Nanobody design against a MerR family regulator

The target is a MerR family transcriptional regulator from Pseudomonadota, possibly a single domain of it: MNTTNRTVTPCVVVEEEVQFTLVELSRVCRTDVDQLVTLVMEGVLTPSGEAPERWRFGGATLRRARVALRLSRDLELNAASTALVLDLLDEIDALRSRLRCLGSD

The starting nanobody, with both chains numbered sequentially rather than by an antibody scheme: QVKLEESGGGLVQAGGSLRLSCAASGRSISDDDMGWFRQTPGKERELVAAIFGPAGGTHYADSVKGRFTISRDNAKSTVYLQMNSLKPEDTAVYYCAAYDPARRKKYWGPGTQVTVSS

A model of the two together, with the target as the first chain:
Amino acid sequence: MNTTNRTVTPCVVVEEEVQFTLVELSRVCRTDVDQLVTLVMEGVLTPSGEAPERWRFGGATLRRARVALRLSRDLELNAASTALVLDLLDEIDALRSRLRCLGSD
Amino acid sequence: QVKLEESGGGLVQAGGSLRLSCAASGRSISDDDMGWFRQTPGKERELVAAIFGPAGGTHYADSVKGRFTISRDNAKSTVYLQMNSLKPEDTAVYYCAAYDPARRKKYWGPGTQVTVSS
């Protein structure tokens, strides 16, 4: 019997290795670079790279940046509160992904 | 704990220069992200310049690029903002800021007034 005849639904959600430069992220988020640099300085975003011209932001960072900008502008949350909300949202996404994998198995 | 205190503000004519200092006490700032922000009445604080981590990568707002230089002296636990070719539009209260990643908290200095007369 072919135990793999049914296409095994990938349970591992592999985020594609999409990398944004600072400028690219600012375009996609429709915000100025200075606001994104402020988010990095506040610890809300954590790029790789040791200097702004070499920063790379992962693909999940796009959603994080958009939510951070909204929380900062619309709710006037401080950096600590913004980071906490974002960490909670990330955990919710992770739990939902695990539930989808359990449902497939 | 980080305590920040700015100095070096004042009145200057357009085209002149000032150097702001931000002395940090309480712990080493050599690994911190630090920066200068400014605020005019009725407007939000805006980023002016930042210096990142021990590598010292820098970022400048477009409005000050080429005129302002941020630097750090780790031996003195001090961050500087050299402001050249000052314009009346640079008039603001300038604030030093530091980010403490362990507490996820941004610290501000009390600010120093810079006034550029035309």

All structures and effects described here are computational predictions for the binding interface, not measurements.

Q: What does A97L, in the binder's CDR3, do to the starting design?

A: Predicted affinity is essentially unchanged, so the starting design remains the current lead. Alanine only grazes target M41, whereas leucine rests against it, as does binder A50 in this mutant. However, binder Y99 loses its hydrogen bond to the backbone of target E42, which may cancel the gain.

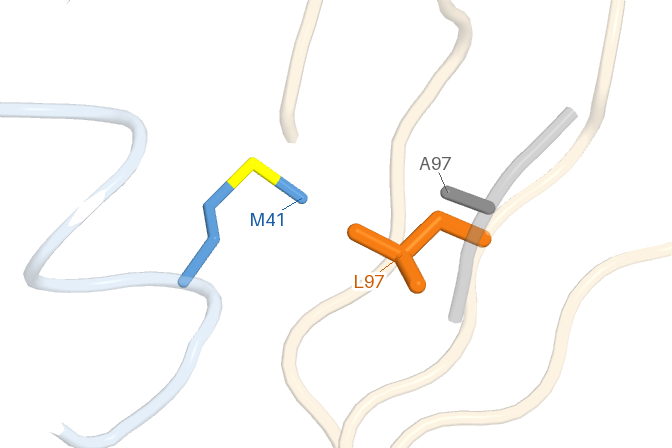
A97L beside target M41, with the old side chain in gray, the new one in orange and the target in blue. Throughout, dashed lines are the polar contacts of just the one model drawn; the text counts only contacts that most of the models share.

Q: How does F52S, in CDR2, compare with the current lead?

A: It underperforms badly in silico and is dropped. The phenylalanine covers a largely hydrophobic patch formed by target V37, V40, M41, P52 and W55. With serine, no reliable complex emerges, probably because a small polar side chain leaves that patch uncovered.

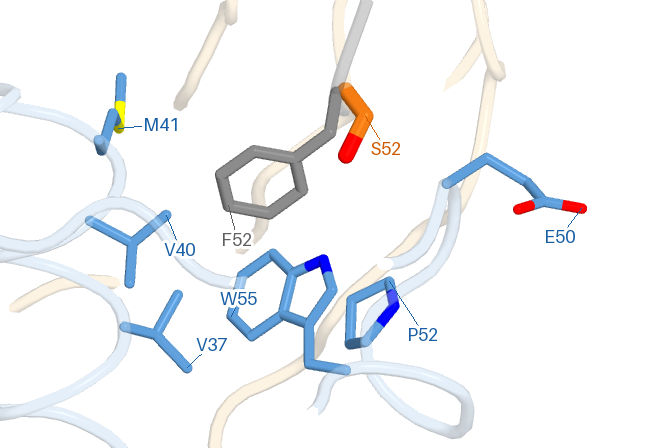
F52S laid onto the earlier design's pose, with target V37, V40, M41, E50, P52 and W55.

Q: What happens with K106L in CDR3?

A: Predicted affinity rises, and this mutant becomes the current lead. Lysine lies against target E42 and forms a salt bridge with it. Leucine gives up the charge pair but stays against E42 and also reaches target M41. Burying the methionine seems to be worth more than the salt bridge, even though binder Y99 loses its hydrogen bond to the E42 backbone.

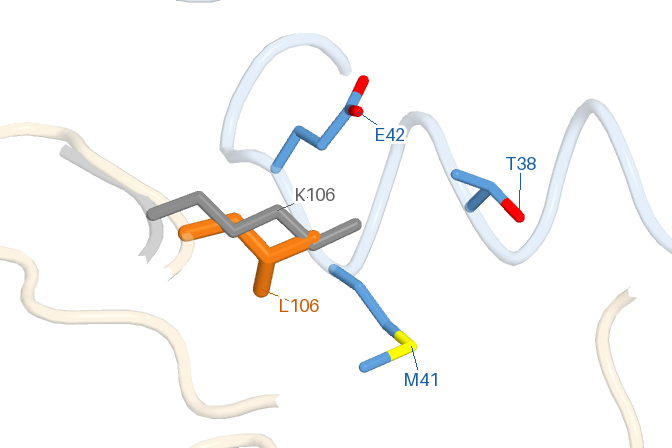
K106L with target T38, M41 and E42.

Q: With L106 in place, what is the effect of T58E in CDR2?

A: The calculation disfavors it, and it is not kept. Threonine and glutamate both just brush target P52, so the contacts do not explain the drop. One possibility is that added negative charge is unwelcome near an acidic target.

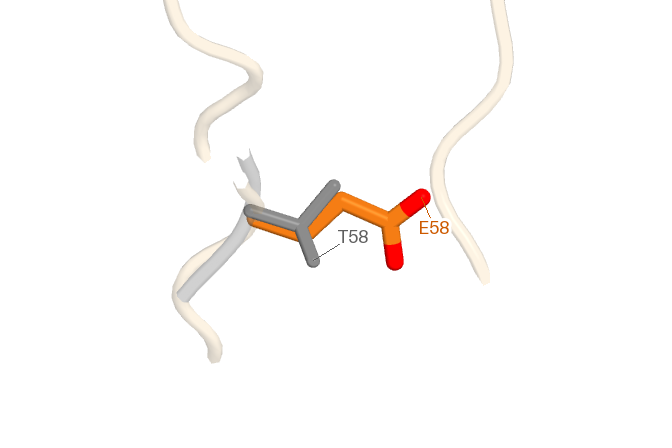
T58E, with no target residue close enough to be drawn.

Q: How does the CDR2 mutation F52G fare?

A: Predicted affinity falls sharply, and the current lead stands. Phenylalanine sits against target V37, M41, P52 and W55, while glycine keeps no consistent contact and the nanobody docks differently. This suggests that the side chain helps set the whole binding orientation.

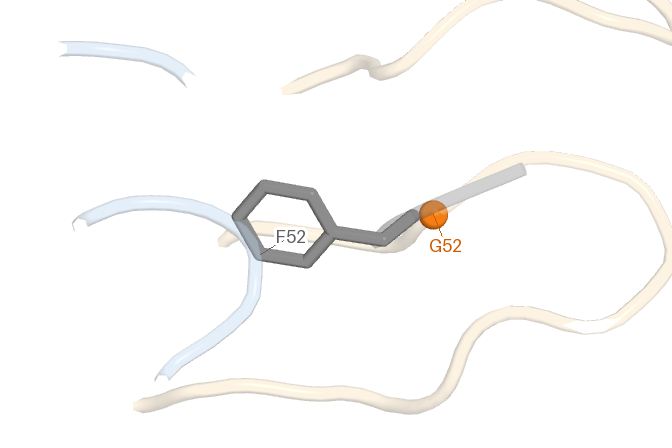
F52G, with the old binder laid onto the new pose and no target residue near enough to be drawn.

Q: What follows from G35I in CDR1?

A: The mutant is strongly disfavored by the calculation and is discarded. Glycine lies at the edge of contact with target M41, and with isoleucine the complex cannot be placed with confidence. A branched side chain may crowd the space the methionine occupies, or disturb the nanobody itself.

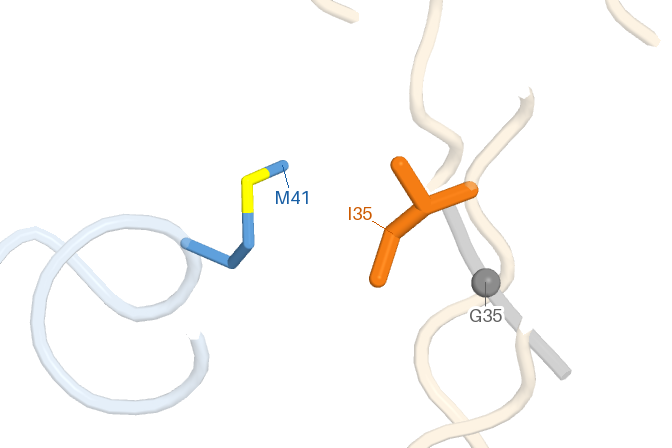
G35I next to target M41.

Q: How does F52S behave on a lead that carries L106?

A: It again underperforms by a wide margin in silico and is set aside. The ring's contacts with target V37, M41, P52 and W55 give way to an uncertain pose. The leucine in CDR3 apparently cannot make up for them.

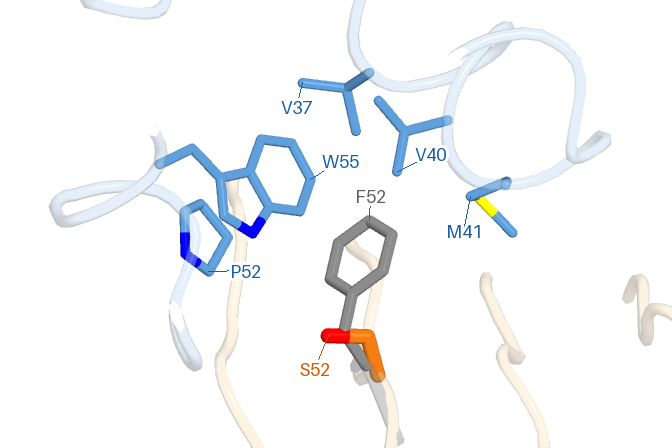
F52S superimposed on the earlier design's pose, with target V37, V40, M41, P52 and W55.

Q: What does H59V, in CDR2, do?

A: Predicted affinity drops steeply, so histidine stays. It hydrogen-bonds to target D34 and leans on target V37, whereas the valine mutant yields no trustworthy pose. Valine is short and branches close to the backbone, so it may be unable to reach across to this helix.

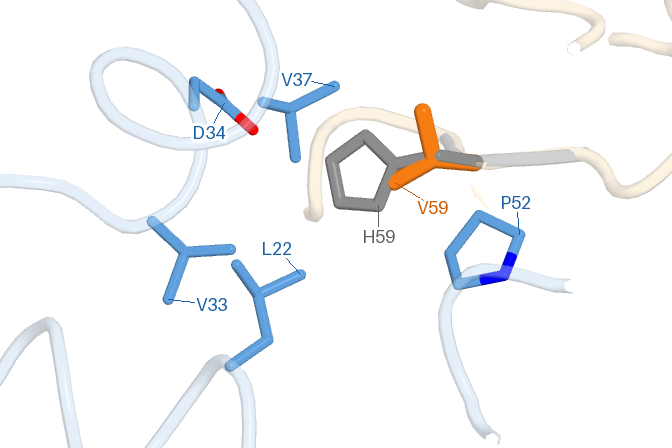
H59V laid onto the earlier design's pose, with target L22, V33, D34, V37 and P52.

Q: What is the result of D33N in CDR1?

A: It outperforms the current lead in silico and replaces it. In the L106 design, aspartate only skims target V40. Asparagine hydrogen-bonds to the V40 backbone and settles against target M41. The likely reason is that an amide can donate a hydrogen bond to a backbone carbonyl, which a charged carboxylate cannot, and is less costly to bury.

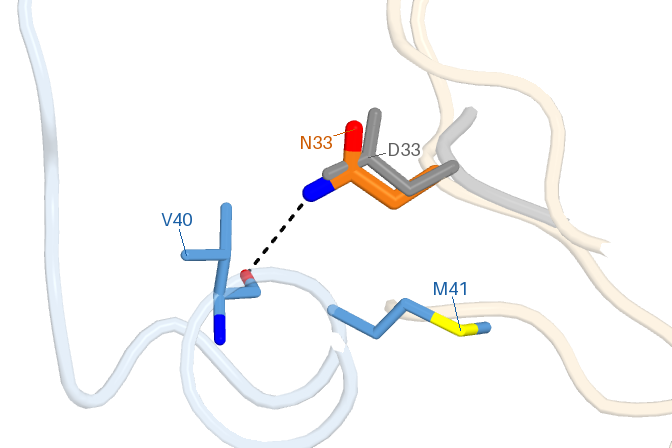
D33N with target V40 and M41.

Q: With N33 and L106 in place, how does F52I in CDR2 compare?

A: The calculation rates it about level, and phenylalanine is retained. Isoleucine keeps the contact with target W55 but not those with V37, V40, M41 and P52. The contacts do not explain why this costs so little, but set beside serine and glycine, the result suggests that nonpolar bulk matters more than aromaticity.

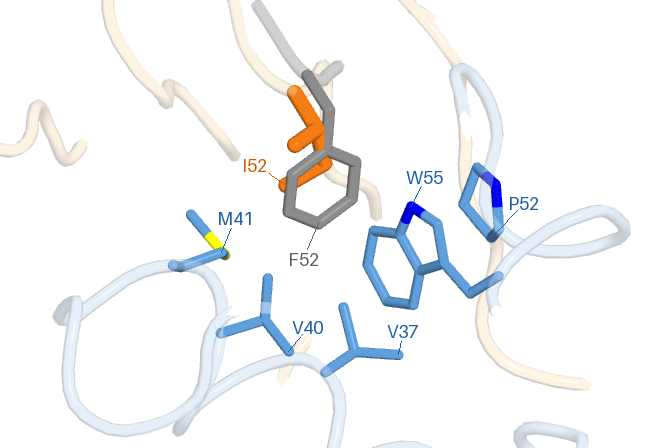
F52I with target V37, V40, M41, P52 and W55.

Q: What about A55G, also in CDR2?

A: Predicted affinity hardly moves, and the mutation is not carried forward. Alanine makes glancing contact with E50 in a target loop, and glycine has no lasting contact. The methyl group seems to contribute little at this edge of the interface.

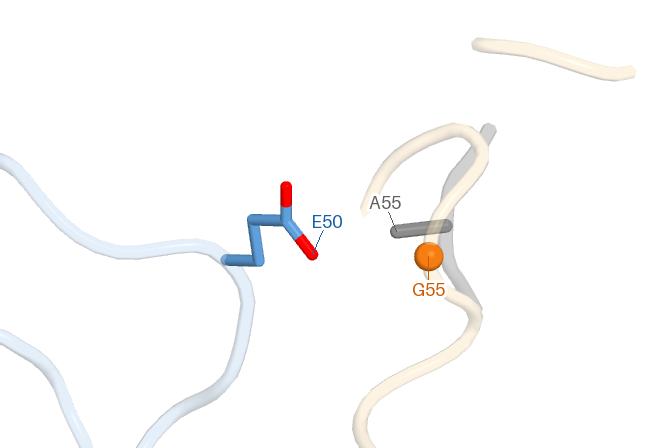
A55G near target E50.

Q: How does the calculation treat F52Y in CDR2?

A: It heavily disfavors the mutant, leaving the current lead in place. Like phenylalanine, tyrosine contacts target V37, V40, M41, P52 and W55, and it adds a hydrogen bond to the V37 backbone. The contacts alone therefore do not account for the loss. Burying a hydroxyl in this hydrophobic patch may cost more than the bond returns, which would fit the tolerance of isoleucine.

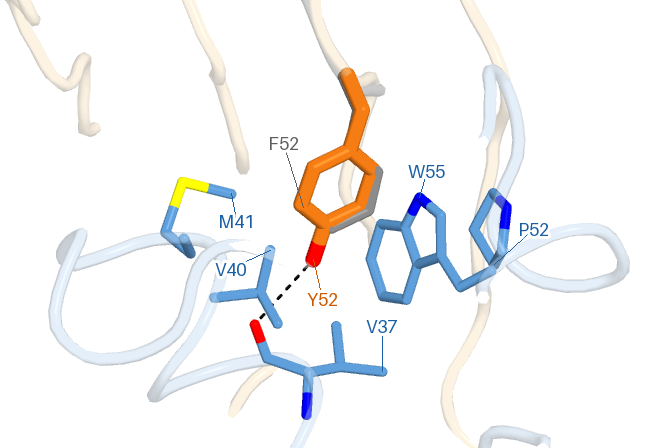
F52Y with target V37, V40, M41, P52 and W55.

Q: What does Y99D do in CDR3?

A: It performs much like the current lead in silico and is not adopted. Tyrosine lies along target E42 and G43, while aspartate only grazes target M41. Meanwhile, binder R104 gains a contact with target A83. Either this offsets the loss or the ring contributes little to begin with.

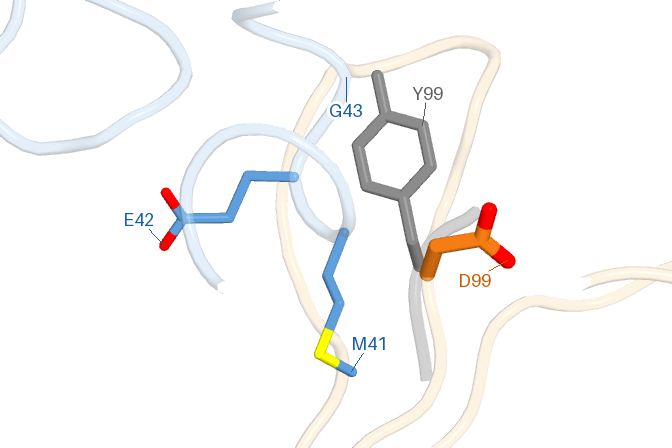
Y99D with target M41, E42 and G43.

Q: How does H59M, in CDR2, fare?

A: Predicted affinity holds steady, and the current lead keeps its histidine. Methionine preserves the contacts with target V37 and P52 but loses the hydrogen bond to target D34, and binder L47 also loses touch with D34. The bond thus looks dispensable. Taken with valine, this points to side-chain reach and shape as the real requirement.

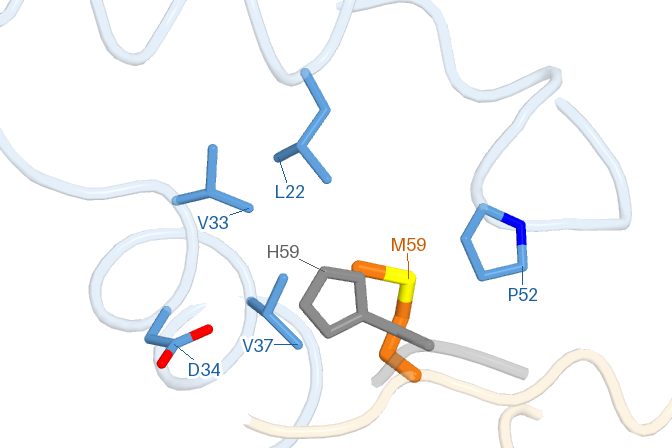
H59M with target L22, V33, D34, V37 and P52.

Q: What is the effect of K105S in CDR3?

A: The calculation favors it, making it the current lead. Lysine has no persistent target contact, and serine only brushes target A79. The clearer change is next door, where binder R104 now lies against target A80 and A83. The smaller neighbor may let the arginine settle along that helix, so the benefit is probably indirect.

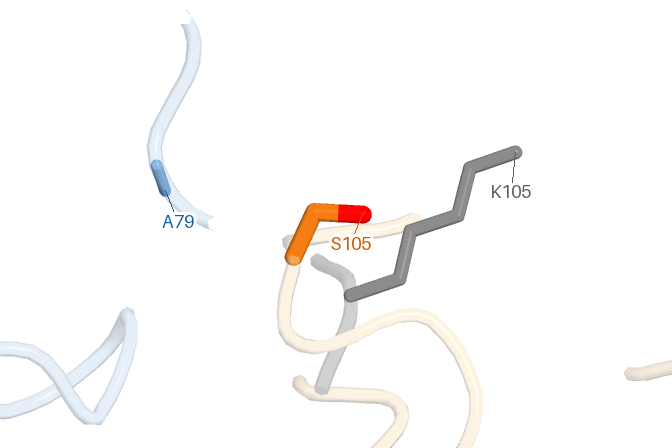
K105S near target A79.

Q: With S105 added, what does M34Q in CDR1 do?

A: Predicted affinity stays about where it is, and the mutation is left out. Methionine and glutamine each make only marginal contact with target M41. Binder N33 gains a hydrogen bond to the M41 backbone, but with no evident benefit.

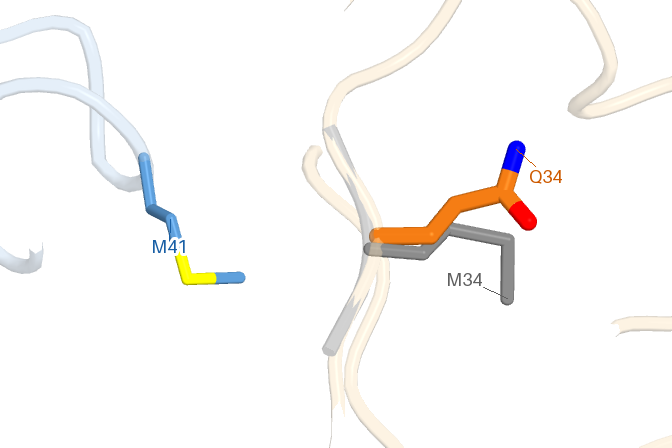
M34Q near target M41.

Q: How does F52S in CDR2 fare alongside N33, S105 and L106?

A: It falls far behind the current lead in silico and is rejected. Phenylalanine still covers target V37, V40, M41, P52 and W55, and serine once more gives no dependable pose. The gains elsewhere do not appear to replace this hydrophobic anchor.

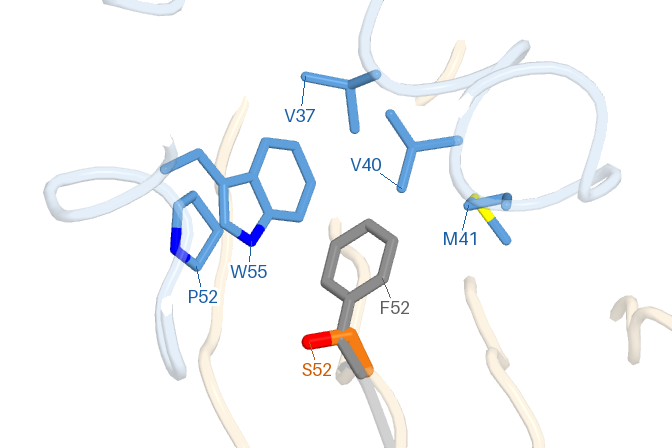
F52S placed on the earlier design's pose, with target V37, V40, M41, P52 and W55.

The best design overall is D33N/K105S/K106L, which far outperforms the start in silico and has a confidently predicted interface: QVKLEESGGGLVQAGGSLRLSCAASGRSISDDNMGWFRQTPGKERELVAAIFGPAGGTHYADSVKGRFTISRDNAKSTVYLQMNSLKPEDTAVYYCAAYDPARRSLYWGPGTQVTVSS

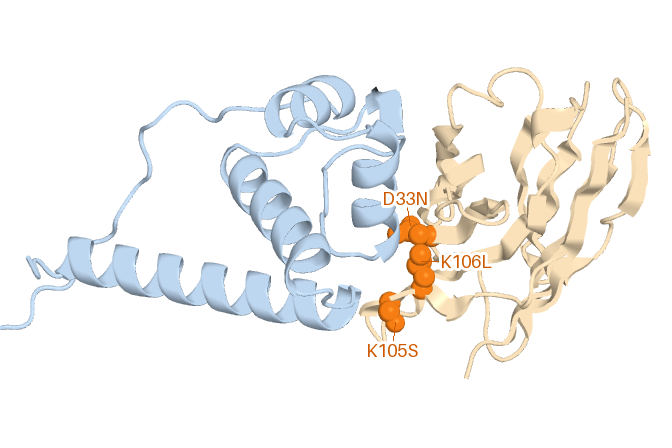
The final complex, with the target in pale blue, the binder in pale orange and side chains that differ from the start as orange spheres.

The predictions favor a binder that surrounds target M41 and its neighboring hydrophobic patch with uncharged side chains. Binder F37, A50, F52, L106 and N33 all meet M41, while framework L47 rests against target D34 and V37. Binder position 52 is best served by nonpolar bulk, either phenylalanine or isoleucine. At binder position 106, leucine is preferred to a salt-bridging lysine, and at 33, a neutral hydrogen-bond donor for the target V40 backbone is preferred to an acid.

Binder position 59 appears to need enough reach for target V37 and P52, which histidine or methionine supplies. Binder R104 forms a salt bridge with target D87 and lies along A80 and A83, and a small serine is favored beside it at 105. Binder positions 34, 55, 97 and 99 tolerate the substitutions tried, without gain. The calculation argues against serine, glycine or tyrosine at binder position 52, valine at 59, isoleucine in place of G35 and glutamate at 58.